The target is a Streptomyces protein of the nuclear transport factor 2 family, possibly just one domain of it. The site is a stretch of β-sheet and its neighbouring loops, where a small hydrophobic patch lies among charged side chains.

Target sequence: MTNVDELSDRYAPEAETPLIDTFVAALNAGDLDRLAGCFAEGAIVNDAGREIRGRKAIAAWAEREFLAHGGHITPTRMHPVSALGGDIVVEADLSGTLRHGPTTLVVTLTEGAIALLRLRA

Starting binder, an 85-residue miniprotein: SYARRVLENLRKGKYSAENIEKYLKGLKKEDSPAARRLYRYLKIFYEEHFKRPPAARPGRGLTEREIRLEVELIIERVEEEEAAQ

This is the structural model for those sequences.
Amino acid sequence: MTNVDELSDRYAPEAETPLIDTFVAALNAGDLDRLAGCFAEGAIVNDAGREIRGRKAIAAWAEREFLAHGGHITPTRMHPVSALGGDIVVEADLSGTLRHGPTTLVVTLTEGAIALLRLRA
Amino acid sequence: SYARRVLENLRKGKYSAENIEKYLKGLKKEDSPAARRLYRYLKIFYEEHFKRPPAARPGRGLTEREIRLEVELIIERVEEEEAAQ
Repeated sequence: MTNVDELSDRYAPEAETPLIDTFVAALNAGDLDRLAGCFAEGAIVNDAGREIRGRKAIAAWAEREFLAHGGHITPTRMHPVSALGGDIVVEADLSGTLRHGPTTLVVTLTEGAIALLRLRA
Repeated sequence: SYARRVLENLRKGKYSAENIEKYLKGLKKEDSPAARRLYRYLKIFYEEHFKRPPAARPGRGLTEREIRLEVELIIERVEEEEAAQ
């Protein structure tokens, strides 16, 4: 079956990976307080052009758009955008009744927190 | 301005190695904040995608779709920076 040592740390080549892993884990666990804590104060989510500002609004958005619909996100690929100082592109598979299929997230980090999360359709 | 023309060409999918080389030469001549920022971003983009092999990582190298996304993000960043001035 699967060699645990060979499959551990897949897609964990950068220093920013623990924060993104925490975000994914919080979202998949429905832990809205932990999810909000991944974001910087004043952070923005841009959901296909719609801006959601601040931790409280972002948690409400996550509940409304994902958790209420059985959402689960599985990252399949991550890479930095070196040209822009290391924004992280996360390709993921999303399952749920409202949103499902391949999804691209673009994450801008500042000082160990998510400053901007962009969802691209 | 030349920077604006480069942004338009990038949107049209004109970012081959030869395209980027031409843009860098022209952007270096324009004395504007937009041209300097775009030069910096495109120089790193050029080095990443045309001067280096893909990084050795689990999985695969960047697809054409992923490269196009990177170009779109560069355009967005320059436009955001211009709007903030």

Binder helix 4 lies across the sheet, while helix 3 meets the target's S82–L84 loop. Each mutant is compared with the reference, meaning the best design so far. All structures are computed, and each verdict rests on a prediction rather than a measured affinity. Mutations are always in the binder, and target residues are labelled as such.

## Mutant 1

L62Y and L69Y replace leucines resting on target H79 and on target V89 and R120, while E76Q neutralizes a partner of target R118 and R120. Predicted affinity decreases sharply, and the binder has no reliable placement. Two bulky rings may crowd the sheet just as the salt bridges are lost.

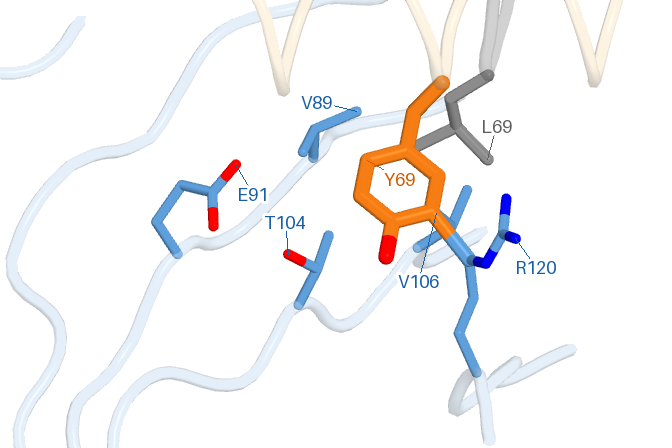
L69Y near target V89, E91 and R120, with the old side chain gray, the new one orange and target residues blue. Here and below, any dashes link polar atoms that lie close in one sampled model; some don't hold up in repeat predictions, and the text doesn't count them.

## Mutant 2

I44L alters a contact with target S82 and A83, R60W changes a residue with no lasting contact, and E66K reverses a charge paired with target R77. The mutant is predicted to bind worse. Its docking is uncertain, though a lysine facing that arginine is a plausible liability.

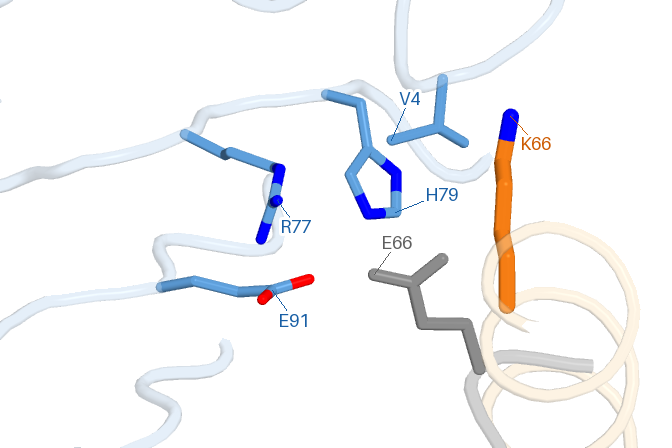
E66K beside target R77, H79 and E91.

## Mutant 3

Y41K, I44P and R65P replace side chains that meet target L84, target S82 and A83, and target E91, respectively. Computed binding goes down, with no dependable pose. Proline lacks the amide hydrogen a helix needs, so both interface helices may be distorted.

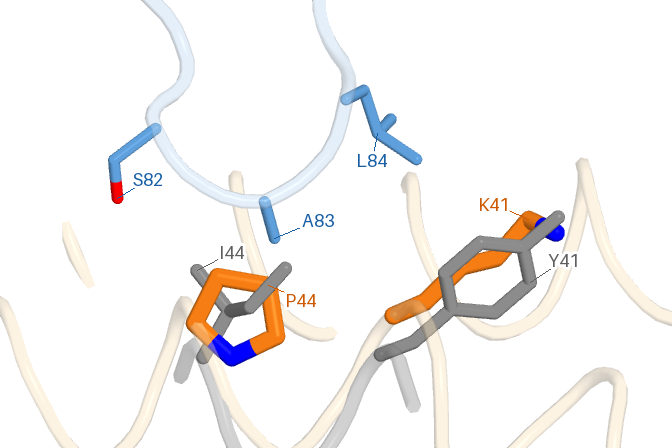
I44P and Y41K at target S82, A83 and L84.

## Mutant 4

E66Q and R77M remove the charges paired with target R77 and D87, respectively, and R60Y changes a position without steady contacts. Predicted binding is greatly reduced. The model cannot settle on a complex, perhaps because two salt bridges go at once.

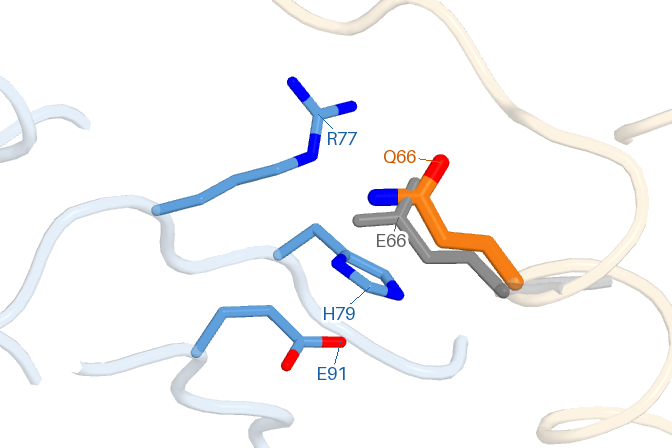
E66Q overlaid on the reference pose, near target R77, H79 and E91.

## Mutant 5

L69M and L73V change the leucines covering target V89, R120 and V106, while R57Q sits in a loop with no stable contact. The set is predicted to weaken binding substantially, and no clear pose emerges. Valine is shorter and less comfortable in a helix, so it may leave the hydrophobic patch poorly covered.

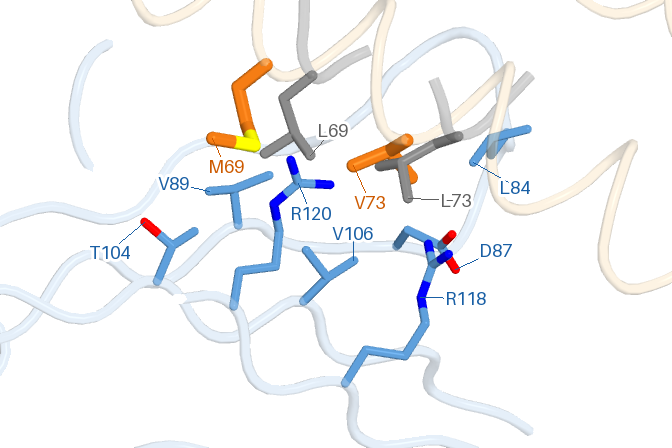
L73V and L69M over target V89, V106 and R120.

## Mutant 6

Y41N, E48S and E66Q alter residues touching target L84, S82 and R77, in that order. Computed binding drops steeply. There is no trustworthy structure to inspect, but shorter side chains may fall short of the loop while glutamine gives up a salt bridge.

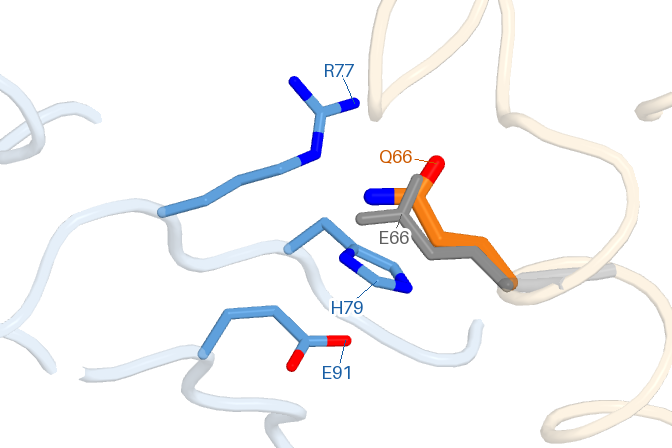
E66Q superimposed on the reference pose, with target R77, H79 and E91.

## Mutant 7

Y41R replaces the ring against target L84, L62E replaces the leucine against target H79, and R57L changes the noncontacting loop residue. Predicted affinity increases greatly, and this mutant becomes the reference.

The binder shifts, and R41 donates a hydrogen bond to the backbone of target A83. L73 adds contacts with target L84 and V89, L69 moves from target V89 and R120 to target E91, and E66 escapes the like charge of that glutamate. L57 still has no steady partner, while E62 lies against target D9, an unfavorable pairing. The new hydrogen bond and fuller burial of L73 could explain the gain, but no single mutation can be credited.

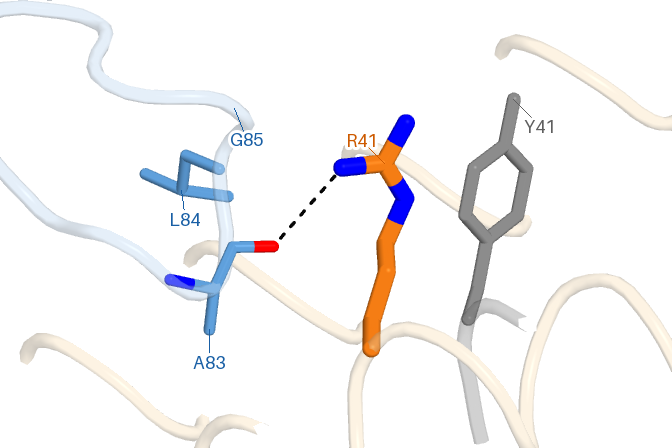
Y41R beside target A83, L84 and G85.

## Mutant 8

A17P and A55P change alanines with no steady target contact. E66T replaces a glutamate that pairs with target R77 but also sits near target D9. Predicted binding is essentially unchanged, so the reference stays. In a shifted pose, T66 hydrogen-bonds to target R77, and losing a repulsion may offset losing the salt bridge.

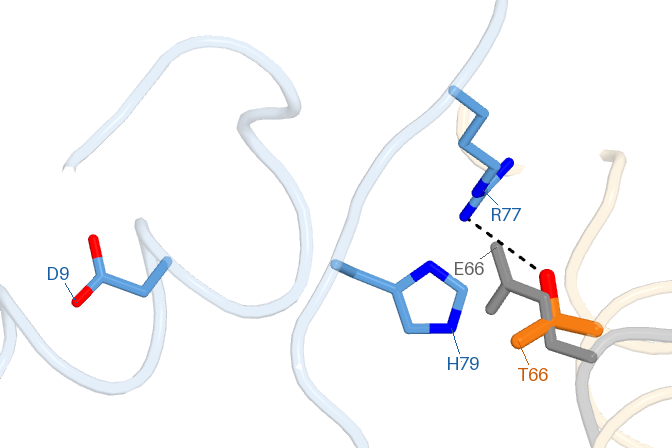
E66T with target D9, R77 and H79.

## Mutant 9

L73F enlarges the residue nestled among target L84, V89, V106 and R120. R77K shortens the partner of target D87, and E48R changes a residue grazing target S82. The mutant is predicted to bind far worse and cannot be placed with confidence. The ring may not fit, and lysine may not reproduce arginine's reach.

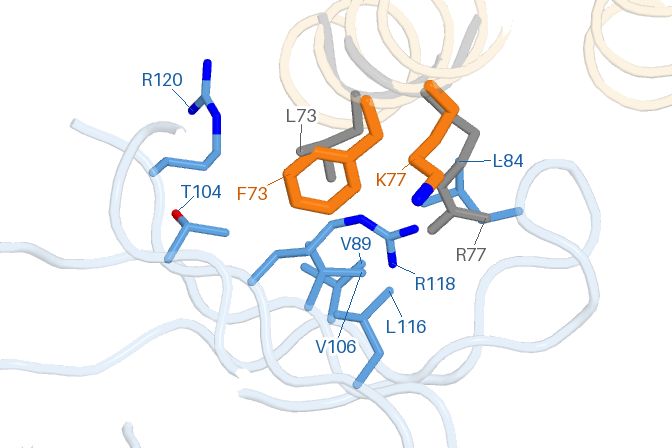
L73F and R77K overlaid on the reference pose, near target L84, V89, V106 and R118.

## Mutant 10

E62K reverses the charge near target D9, L69I reshapes the contact with target E91, and L57I changes a loop residue without a partner. Predicted affinity decreases markedly.

K62 reaches target H79 and the backbone of target P80, but the binder moves and I69 only skims the sheet. Binder L73 loses target V89, and binder R77 loses target R118. The new contacts apparently do not make up for looser packing in the centre.

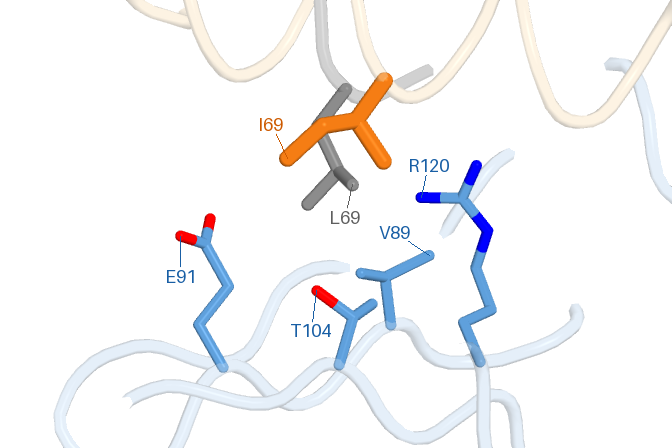
L69I facing target V89, E91, T104 and R120.

## Mutant 11

F45L and E48K alter light contacts with target A83 and S82, and L69E replaces the leucine against target E91. Computed binding goes down a long way, leaving the pose unresolved. A carboxylate placed next to that glutamate is a likely contributor.

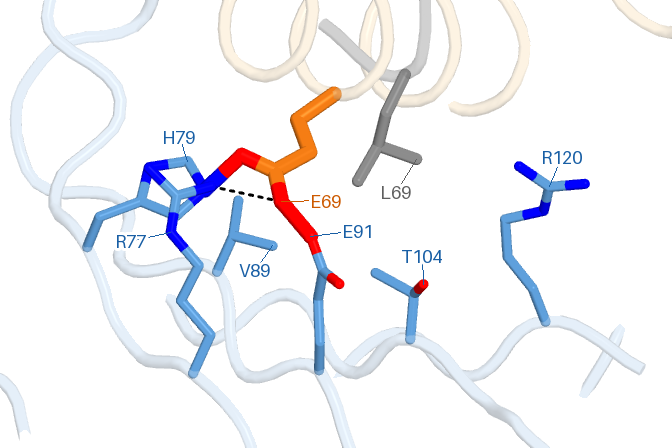
L69E near target V89, E91 and R120.

## Mutant 12

L73Y changes the central leucine, E72Q neutralizes a partner of target R120, and F45E replaces a ring brushing target A83. These mutations are predicted to weaken binding severely, and no convincing complex forms. As with phenylalanine, an aromatic at 73 may be too large, though the other two changes could also matter.

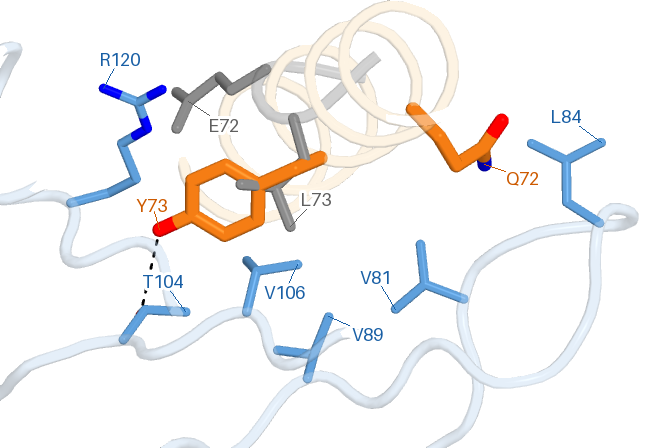
L73Y and E72Q near target L84, V89, V106 and R120.

## Mutant 13

P53L and A55F change loop residues without steady contacts, and E80Q removes the charge paired with target R118. Predicted binding is much reduced.

Q80 hardly reaches that arginine, which pairs with binder E76 instead. In the shifted pose, binder L73 again loses target V89 and binder R77 loses target R118. E80 may help hold the helix in register, although the loop mutations could act indirectly.

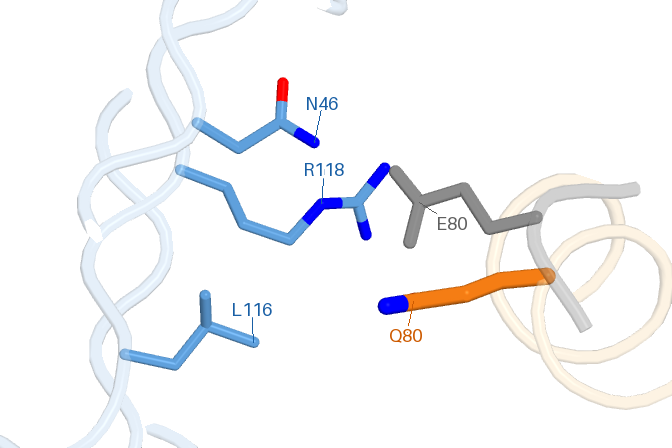
E80Q with target N46, L116 and R118.

## Mutant 14

R77L replaces the arginine that pairs with target D87 and leans on target L84 and R118. It comes with E48I, at the slight contact with target S82, and A55F in the loop. Predicted affinity falls heavily, and the binding mode is undefined. Leucine could keep some nonpolar contact but cannot satisfy the aspartate.

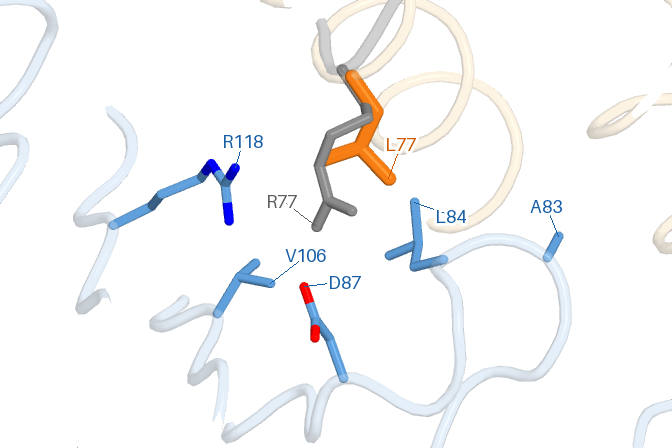
R77L laid onto the reference pose, near target L84, D87 and R118.

## Mutant 15

E76D, R77E and E80W alter the salt-bridge partners of target R120, D87 and R118, respectively. The mutant is predicted to bind much worse. No pose is credible, probably because the whole charge network is disturbed, with an acid now aimed toward target D87.

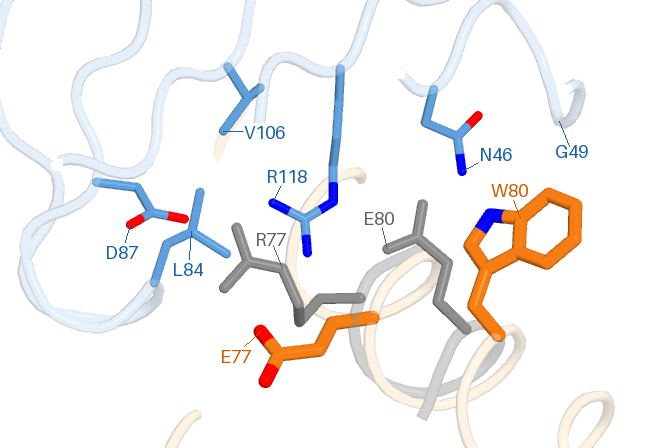
R77E and E80W overlaid on the reference pose, near target D87 and R118.

## Mutant 16

E62Q, L69M and E80Y replace residues next to target D9, E91 and R118, respectively. Computed binding goes down sharply.

The binder shifts, Q62 has no steady partner, M69 touches target V89, and Y80 hydrogen-bonds to target E51. As in mutant 13, binder E76 picks up target R118 while L73 and R77 each lose a contact. This repeat suggests that the acid at 80 helps position the helix.

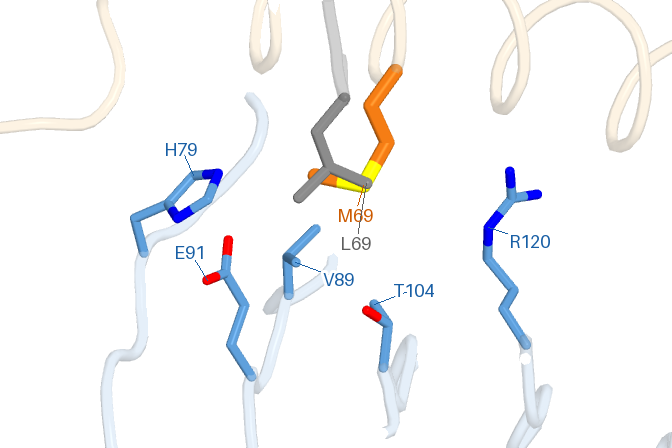
L69M among target H79, V89, E91 and R120.

## Mutant 17

A17P and A56P replace alanines that make no steady contact, and E66T again changes the glutamate between target R77 and D9. Predicted binding is improved, and all three mutations enter the reference.

T66 hydrogen-bonds to target R77, and E62 now forms a salt bridge with that arginine. Mutant 8 differs only in having its loop proline at 55 rather than 56, so that placement seems to matter. Neither proline has a steady target contact, and an effect on loop shape is only a guess.

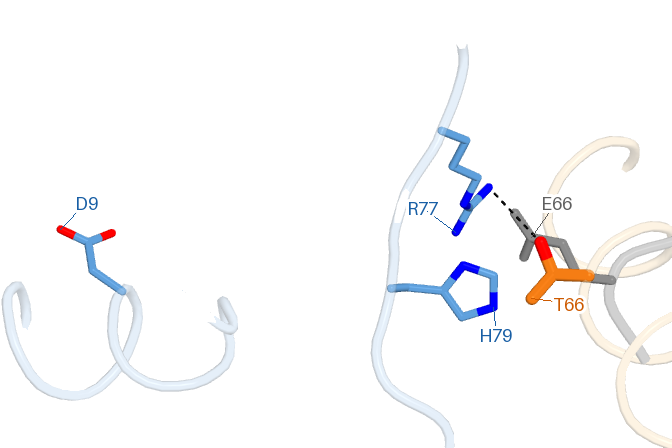
E66T near target D9, R77 and H79.

## Mutant 18

E62S removes the acid paired with target R77, L69H replaces the leucine on target E91 and T104, and F45V trims a marginal contact with target A83. Predicted affinity decreases greatly, with no secure pose. The lost salt bridge and a polar ring at a packing position may both contribute.

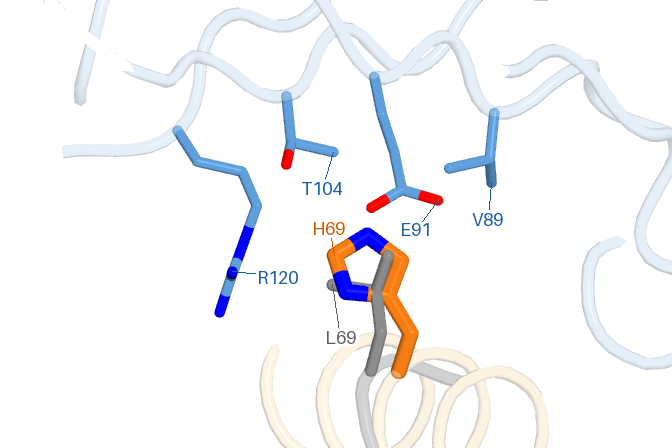
L69H superimposed on the reference pose, with target V89, E91, T104 and R120.

## Mutant 19

E62Q neutralizes the partner of target R77, while R40A and V71I change residues with no lasting contact. The combination is predicted to weaken binding. None of the new side chains holds onto the target, and binder R77 loses its contact with target R118. The missing charge at 62 is the simplest explanation, though it is not tested alone.

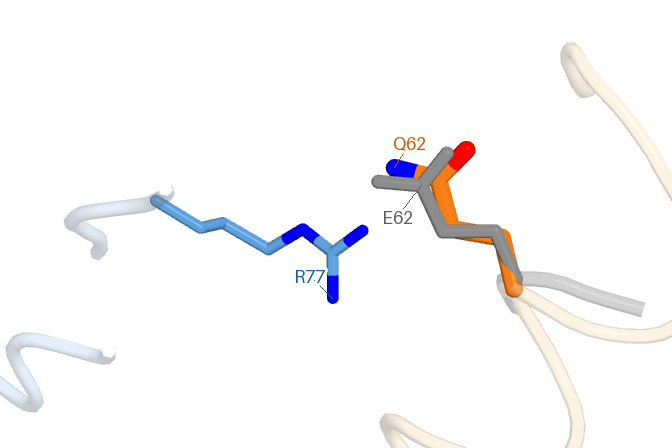
E62Q beside target R77.

## What the target wants

The best design is mutant 17, which carries A17P, Y41R, A56P, R57L, L62E and E66T. It is predicted to bind far better than the start, with a confidently modelled interface.

Final sequence: SYARRVLENLRKGKYSPENIEKYLKGLKKEDSPAARRLYRRLKIFYEEHFKRPPAPLPGRGETERTIRLEVELIIERVEEEEAAQ

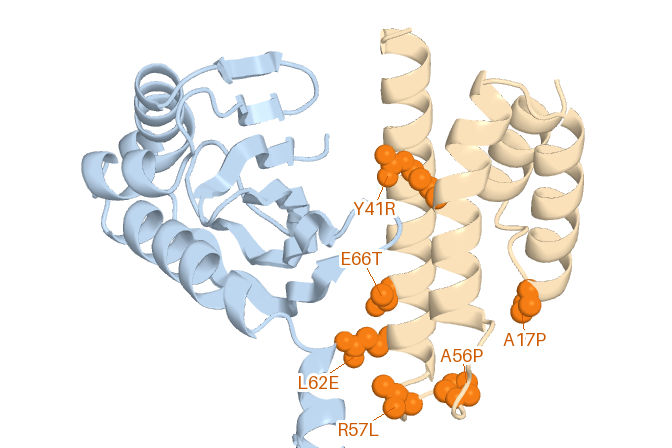
The final complex, with the target pale blue, the binder pale orange and side chains that differ from the start as orange spheres.

The predictions favor a helix with a compact aliphatic centre: L73 on target L84, V89, V106 and R120, and L69 on target E91 and T104. Around it they favor complementary charges. Binder E72 and E76 meet target R120, E80 meets target R118, R77 meets target D87, and R65 meets target E91. Target R77 is served by an acid at 62 and a hydrogen-bonding threonine at 66.

At the target's loop, the favored arrangement has R41 bonding to the backbone of target A83, I44 and I74 supplying nonpolar contact, and E48 hydrogen-bonding to target S82.

Since every mutant combines several changes, these preferences are inferences. The predictions argue against aromatic, charged or β-branched replacements for the central leucines, prolines within the interface helices, and replacing binder R77 or the acids at 62 and 80. They also disfavor gaining a peripheral contact at the cost of pulling L73 away from target V89.